# A helical minibinder against Arp2/3 complex subunit 5-B

This site on actin-related protein 2/3 complex subunit 5-B, part of the machinery that branches actin filaments, posed a problem of mixed chemistry. Aromatic and aliphatic side chains lay among glutamates and other polar residues, across helices and a short loop. A binder had to cover the nonpolar surface while leaving the polar groups access to water or a suitable partner.

Target sequence: MAKNTLSSRFRKVDIDEYDENKFVDDQLQEEPAEPQGPDEAEVDSLIRQGELLRAFQSALRNSPVNSKNQVAKERTQAIVLKVLTSFKSNEIEKAVNTLDPNGIDLLMKYIYKGFEKPTENSSAILLQWHEKAFVIGGLGSIVRVLTSRKTV

Starting binder, 68 residues: DDDDDVLRLLFRVASRTISELIIAAYYNDDDDVREIYYELIIEHIRFFSRLLIFILRQRRRRRRRNNQ

Backbone model:
């Protein structure tokens, strides 16, 4: 438990040394270093304004990677998917090109999570996003995403 | 039609992704890395098979609605 972890408490892995003392505390809401997800109202407003590139960047901020808060993770997945499905096919490449390598990996994490639970409106667009993201991130991004413990 | 376009896209993405993983596994001398690539190939076959089944179910549902 605790991540396998131990101890009740910890790790993430595992080595308690370097961060375990700090790490243990918890489920306290005062651990603000754990991201709570993007600002949904901001993302929705940007979509309504037609500012899809800004909405895309906003949706990827504060992602609850490795968070224990499953509600925040599912809420964030829904927000990200809403943004991805708002793009037209010919706009996807430009959006992918705005990302740094960590952003590409994050996008791939959301794409693969979407593949696990297909919906009527998402499968085709997620395949298009995967195709464009793969051009930039290559196999390395796929390996990192699918072997990473830090999940979205 | 649109269903054929989605299927074509699925097979293009799956073919490219799985082929790249197979090539990486074939040319890698490190046994541990090659095993990772084999596991990723299996996972992608599973992902793309699930997507294919979903797309075919939606195609069947649309055909029923259109036959009304």
């Amino acid at each position: 438990m605790a991540k396998n972890t131990l101890s009740s408490r910890f790790r993430k892995v595992d080595i308690d040394e370097y961060d375990e003392n700090k790490f243990v505390d918890d489920q306290l809401q005062e651990e603000p270093a754990e991201p709570q997800g993007p600002d949904e109202a901001e993302v929705d407003s940007l979509i309504r304004q037609g500012e899809l590139l800004r909405a895309f960047q906003s949706a990827l901020r504060n992602s609850p990677v490795n968070s224990k808060n499953q509600v925040a993770k599912e809420r964030t997945q829904a927000i990200v998917l809403k943004v991805l499905t708002s793009f037209k096919s010919n706009e996807i490449e430009k959006a992918v090109n705005t990302l740094d390598p960590n952003g590409i990996d994050l996008l791939m994490k959301y794409i693969y999570k979407g593949f696990e639970k297909p919906t009527e409106n998402s499968s085709a667009i997620l395949l298009q996003w995967h195709e464009k993201a793969f051009v930039i991130g290559g196999l390395g991004s796929i390996v990192r995403v699918l072997t990473s413990r830090k999940t979205v | 039609d649109d269903d054929d376009d989605v299927l074509r896209l699925l097979f293009r993405v799956a073919s490219r992704t799985i082929s790249e993983l197979i090539i990486a596994a074939y040319y890698n001398d490190d046994d541990d890395v090659r095993e990772i690539y084999y596991e990723l190939i299996i996972e992608h076959i599973r992902f793309f098979s699930r997507l294919l089944i979903f797309i075919l179910r939606q195609r069947r549902r649309r055909r029923r609605r259109n036959n009304q």

The binder's first helix ran along target Ala124, Leu127, Phe134 and Leu139, and its Arg12 formed a salt bridge with target Glu131. The second helix stretched from target Val143 and Leu146, past Tyr112, to the loop from Pro118 to Glu120.

Each design made substitutions in the incumbent, the best binder up to that point. All structures and binding effects described here were computed, and would need experiments to confirm them.

## The Leu139 and Leu127 patches of the target

Tyr37Trp, in the second helix, scored far below the starting design. The tyrosine had only grazed target Val143, whereas tryptophan lay against both Val143 and Leu139. Binder Leu40 lost its own contact with Val143, however, so the larger ring may have gained its place at the expense of existing packing.

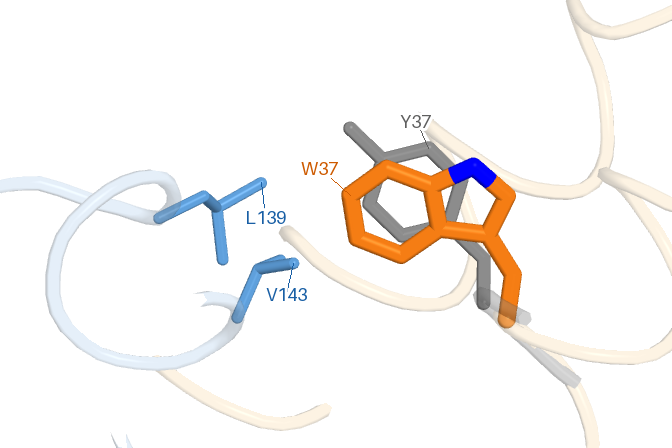
Tyr37Trp beside target Leu139 and Val143, with the old side chain in gray, the new one in orange and target residues in blue. In every panel, a dashed line is a polar contact in that particular model; the text goes by what most predictions agree on, which may be fewer bonds.

Leu9Phe, in the first helix, was predicted to impair binding severely. Leucine had rested against target Ala124, Leu127 and Gln128. Phenylalanine lost Ala124 and the binder shifted on the target, suggesting that a rigid ring fitted poorly where a branched aliphatic chain had sat.

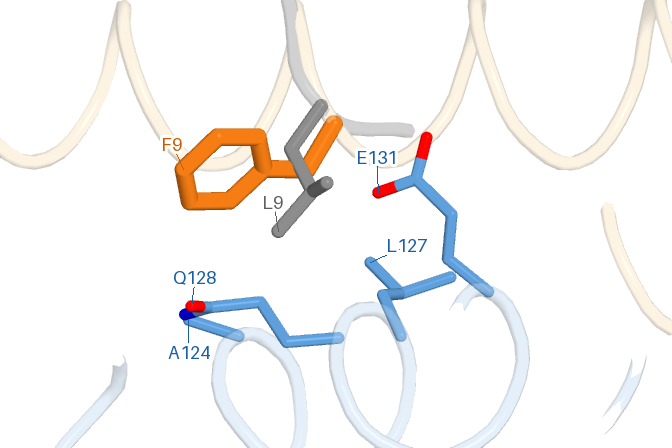
Leu9Phe with target Ala124, Leu127, Gln128 and Glu131.

Farther along the first helix, Arg16Val + Glu20Thr + Ala24Met scored far below the incumbent. Val16 kept the contact with target Phe134, and Met24 settled against target Leu139, which alanine had hardly reached. Thr20 retained Leu139 but lost Phe134. Shortening two long side chains may have left that ring less well covered, although the individual effects were not separated.

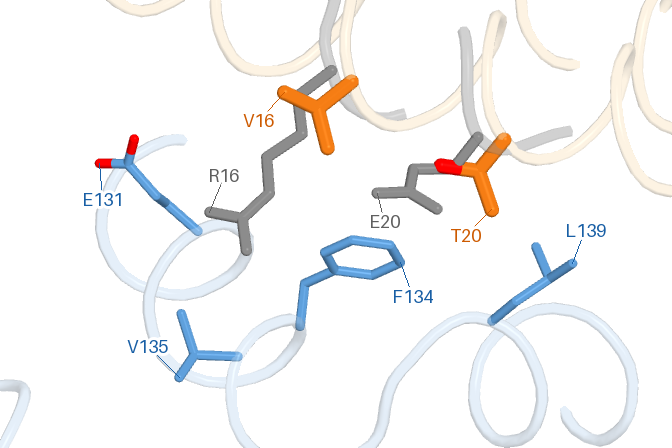
Arg16Val and Glu20Thr with target Glu131, Phe134, Val135 and Leu139.

Leu9Lys was predicted to diminish binding greatly. The binder could not be placed reliably, so the fate of leucine's contacts with target Ala124, Leu127 and Gln128 was unknown. One plausible cost was bringing a charged amine into a largely nonpolar contact.

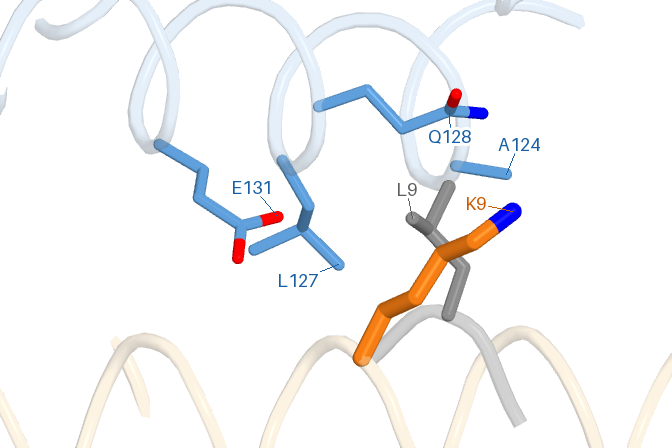
Leu9Lys with target Ala124, Leu127, Gln128 and Glu131.

## Around target Ile142, Phe134 and Pro118

Leu10Met + Thr17Val, both in the first helix, scored above the starting design and became the incumbent. Methionine preserved leucine's contact with target Leu127. Thr17 had only brushed target Tyr112, His130 and Ile142, while valine packed against Ile142. Valine has nearly the shape of threonine, with a methyl replacing the hydroxyl, which probably suited this hydrocarbon neighbour. Neither substitution was tested alone, and both were carried forward.

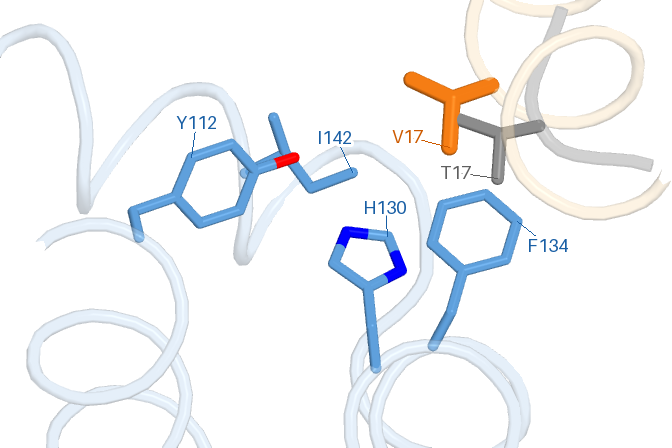
Thr17Val among target Tyr112, His130, Phe134 and Ile142.

With one substitution in each helix, Leu21Ala + Arg50Phe scored far below the new incumbent. Ala21 still touched target Leu139, and Phe50 reached target Pro118 from a position that had lacked a stable partner. Binder Val17, Tyr37 and Leu40 also gained contacts with target Phe134, Leu139 and Ile142, respectively. These gains did not explain the result. Losing leucine's bulk may have mattered, but the new ring could also have been responsible.

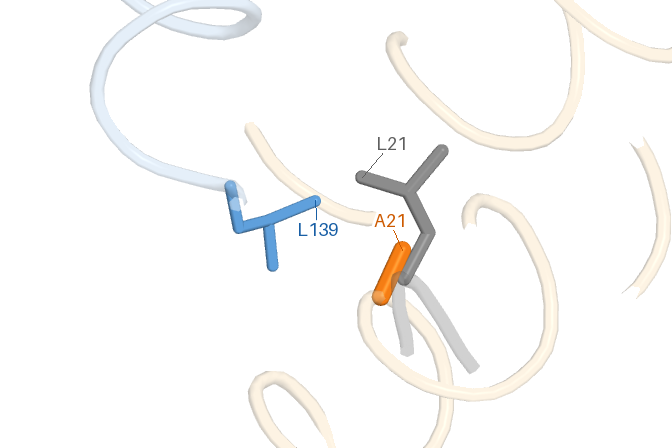
Leu21Ala next to target Leu139.

On its own, Glu20Val was predicted to impair binding. Glutamate had lain against target Phe134 and Leu139, and valine kept only Leu139. A charged residue can pack through its methylene groups, so the more hydrophobic replacement may simply have been too short. The lost negative charge could have contributed too.

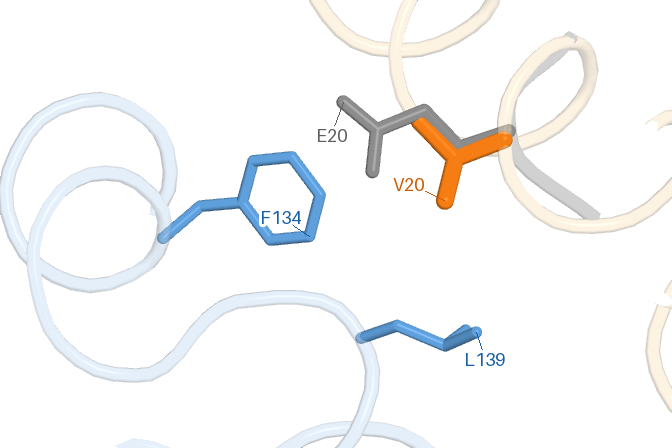
Glu20Val beside target Phe134 and Leu139.

The second-helix design Asp32Glu + Arg50Lys + Ile55Phe scored below the incumbent. Unlike the arginine, Lys50 formed a hydrogen bond to the backbone of target Glu116 and leaned on Pro118. Binder Phe47 also picked up a contact with Glu116. Positions 32 and 55 had no consistent target contact before or after, and the interface offered no clear reason for the decline.

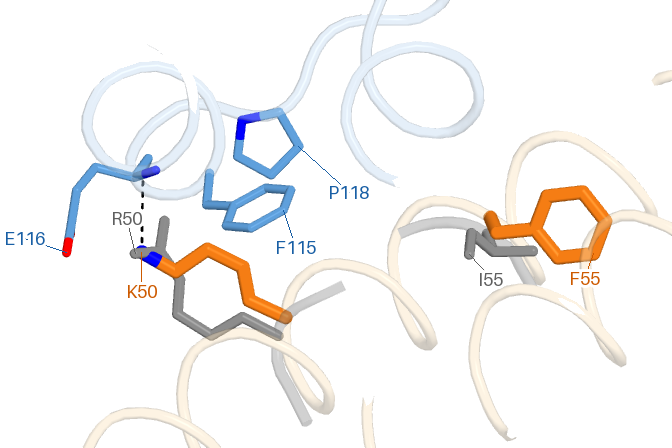
Arg50Lys and Ile55Phe with target Phe115, Glu116 and Pro118.

## The binder's first helix and its neighbours

A large drop in binding was predicted for Leu9Phe + Glu20Phe + Arg50Tyr. In the incumbent, Leu9 had met target Leu127 and Gln128, Glu20 had met target Phe134 and Leu139, and Arg50 had lacked a regular partner. No dependable arrangement emerged for comparison. Leu9Phe had already fared badly alone, making it a likely contributor without clearing the other two.

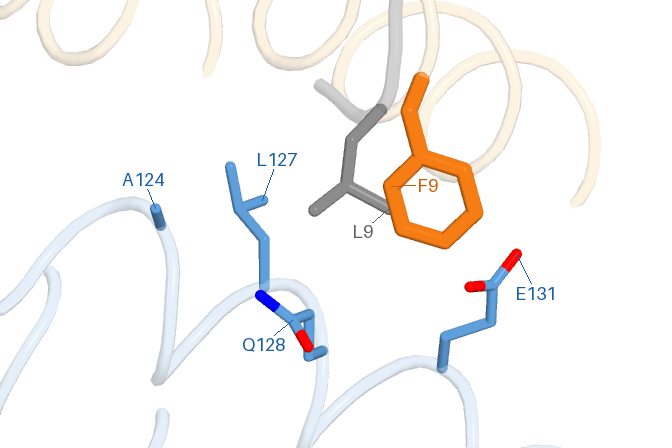
Leu9Phe, overlaid on the earlier design's pose, with target Ala124, Leu127, Gln128 and Glu131.

Leu9Lys, now made in the binder carrying Met10 and Val17, scored far below the incumbent. Lysine lay against target Leu127 and Gln128 as leucine had, and binder Phe47 gained target Glu116. Keeping the same neighbours was evidently insufficient. The unbranched chain may have filled the space less well, or its amine may have paid a price for partial removal from water.

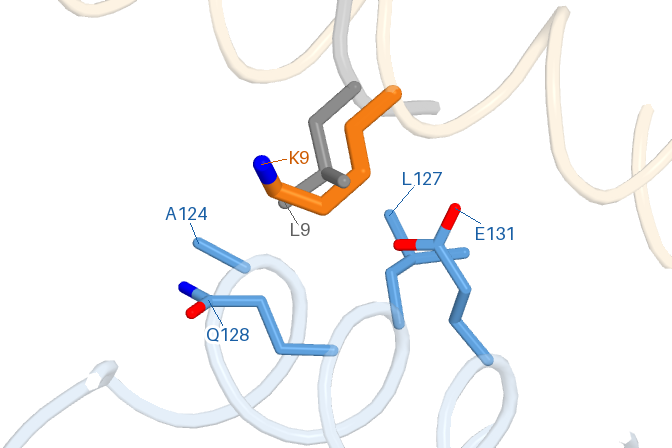
Leu9Lys alongside target Ala124, Leu127, Gln128 and Glu131.

Leu21Val + His44Ile, spanning both helices, was predicted to diminish binding sharply. His44 had packed against target Tyr112 and hydrogen-bonded to it, whereas isoleucine did neither and only skimmed target Ile142. Val21 stayed on target Leu139, but binder Glu20 lost that contact, while binder Val17 gained target Phe134. Removing the tyrosine's polar partner was a plausible cause, though it could not be separated from the shortening at position 21.

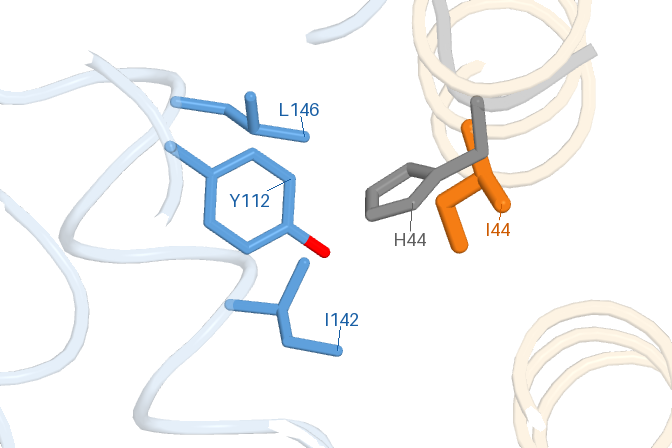
His44Ile with target Tyr112, Ile142 and Leu146.

The charge reversal Glu20Arg scored far below the incumbent. Arginine touched target Phe134 and Leu139 just as glutamate had, so the contacts alone gave no explanation. Taken with the valine result, this suggested that reaching Phe134 was not enough, and that glutamate's particular size or charge mattered.

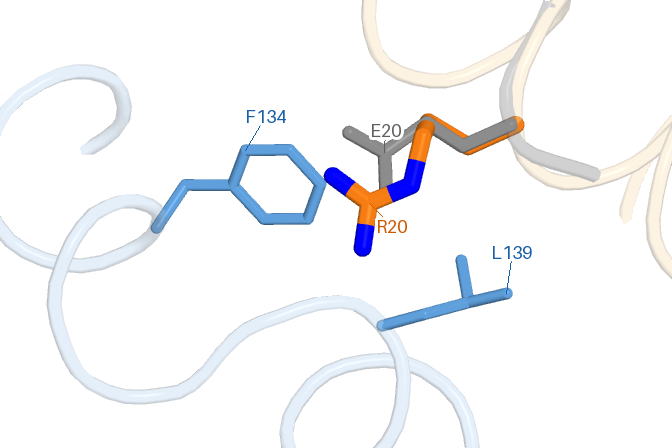
Glu20Arg beside target Phe134 and Leu139.

For Leu9Asn + Val17Ile + Glu43Asn, the prediction was greatly impaired binding. Asn9 lost target Gln128 and scarcely reached Leu127, which also lost its contact with binder Leu51. Ile17 kept target Ile142 and added His130, while Asn43 gave up glutamate's faint contact with target Leu146. Poorer coverage of Leu127 was a reasonable suspect, consistent with the sensitivity of position 9, but none of these substitutions was isolated.

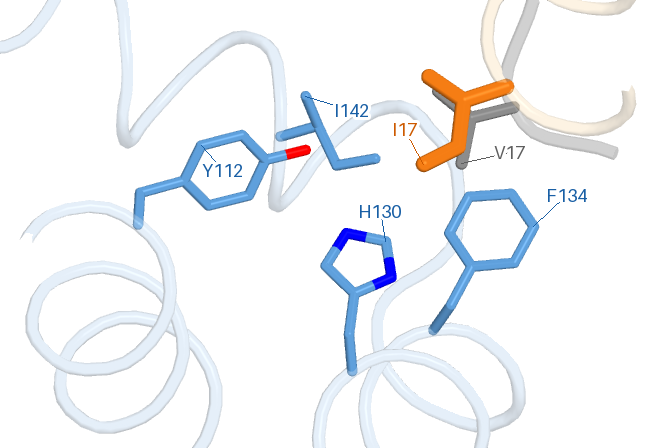
Val17Ile among target Tyr112, His130, Phe134 and Ile142.

## The binder's second helix, from target Thr147 to the loop

Phe47Trp scored about level with the incumbent and was not kept. Although Phe47 had touched target Tyr112, Glu116 and Leu146 in the starting complex, it had no persistent contact in the incumbent. Tryptophan reached Tyr112 and Leu146, but any benefit may have been offset by the difficulty of accommodating its bulky ring.

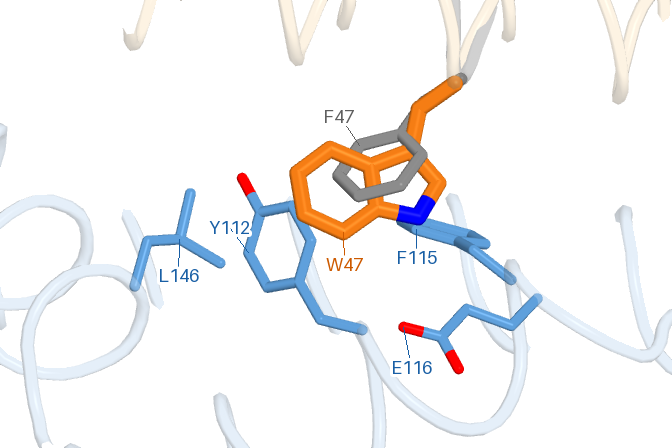
Phe47Trp with target Tyr112, Phe115, Glu116 and Leu146.

Glu20Asn + Ile36Phe + Arg62Tyr was predicted to impair binding substantially. On the first helix, Asn20 held target Phe134 but lost Leu139. On the second, Phe36 lay against target Val143 and Thr147, where isoleucine had only grazed Thr147, and Tyr62 lost arginine's marginal contact with target Glu120. Binder Leu40 came away from Val143, as it had with Tyr37Trp. Either that disturbance or the replacement of Glu20 could have contributed.

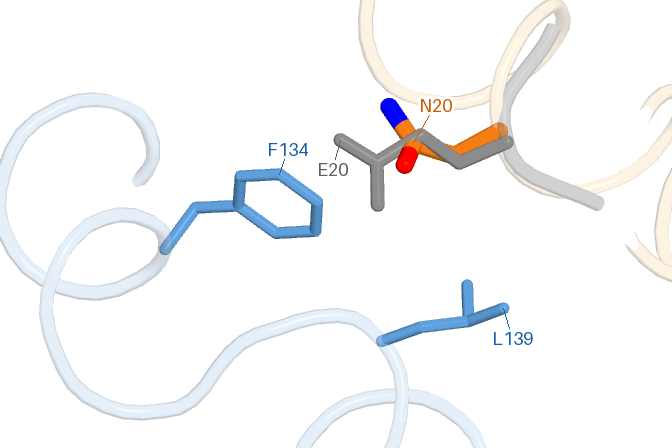
Glu20Asn beside target Phe134 and Leu139.

Phe47Met was predicted to boost binding, and this design became the incumbent. Where phenylalanine had lacked a stable contact, methionine nestled against target Tyr112 and Phe115. As the only substitution, it accounted for the gain. Its flexible thioether chain, well suited to packing on aromatic rings, probably adapted to this surface more readily than phenylalanine or tryptophan could.

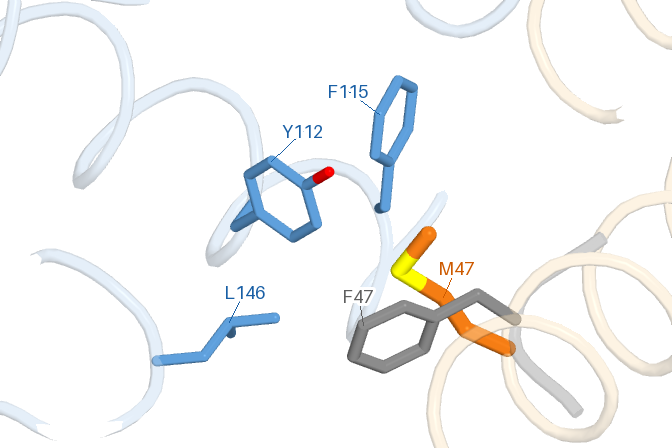
Phe47Met with target Tyr112, Phe115 and Leu146.

Leu7Ile + Glu43Phe + Ile55Phe scored above the Met47 incumbent, and all three substitutions were retained. Position 7, on the first helix, had no regular target contact in either form. Phe43 covered target Tyr112 and Leu146, where glutamate had only brushed Leu146. Phe55 reached target Ser123 and Leu127, which isoleucine had not, while binder Leu51 lost Leu127. The rings plausibly extended the buried surface, but credit could not be assigned. Ile55Phe had made no lasting contact in an earlier, lower-scoring combination, so its role appeared to depend on the surrounding residues.

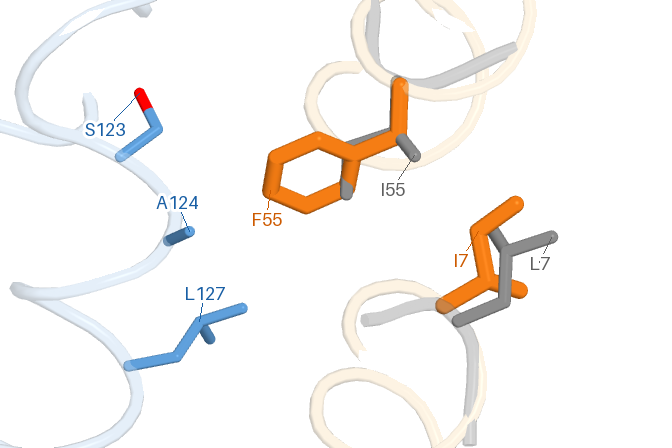
Ile55Phe and Leu7Ile with target Ser123, Ala124 and Leu127, the old binder overlaid on the new pose.

## The whole interface

The best design overall carried Leu7Ile + Leu10Met + Thr17Val + Glu43Phe + Phe47Met + Ile55Phe. It scored far above the starting binder, and its interface was modelled with confidence.

Final sequence: DDDDDVIRLMFRVASRVISELIIAAYYNDDDDVREIYYELIIFHIRMFSRLLIFFLRQRRRRRRRNNQ

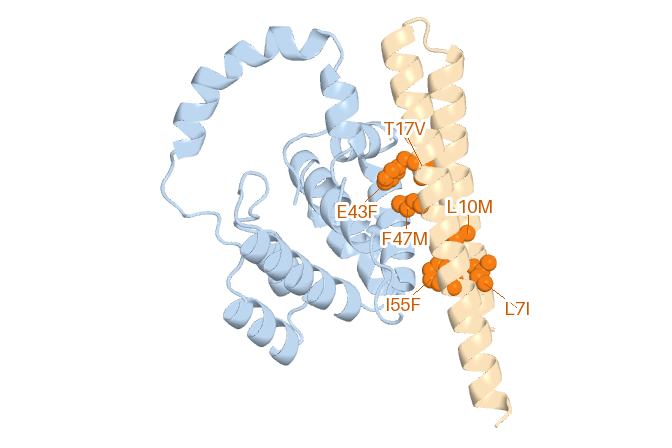
The final complex, with the target in pale blue, the binder in pale orange and side chains that differ from the start as orange spheres.

On the binder's first helix, the predictions favored an aliphatic face: Val6 on target Ala124, Leu9, Met10 and Val13 around target Leu127, Val17 on target Ile142, and Leu21 on target Leu139. Charged residues completed it, with binder Arg12 paired to target Glu131 and binder Arg16 and Glu20 lying against target Phe134. Positions 6, 12 and 13 were never varied, so their roles rested on modelled contacts alone.

On the second helix, they favored surrounding target Tyr112 with an aromatic ring at position 43, a hydrogen-bonding histidine at 44 and a flexible methionine at 47. Binder Leu40 covered target Val143 and Leu146, while binder Leu51, Phe54 and Phe55 covered the loop and its flanking helices. Binder Gln58 and Arg62 met target Glu120, the arginine through a salt bridge.

The predictions argued most directly against phenylalanine or lysine at binder position 9, valine or arginine at 20, and tryptophan at 37. Shrinking Leu21 and replacing His44 were disfavored too, though tested only in combinations. New contacts often appeared in designs that scored lower, so the predictions favored side chains fitted to the local shape and polarity over those that merely touched more of the target.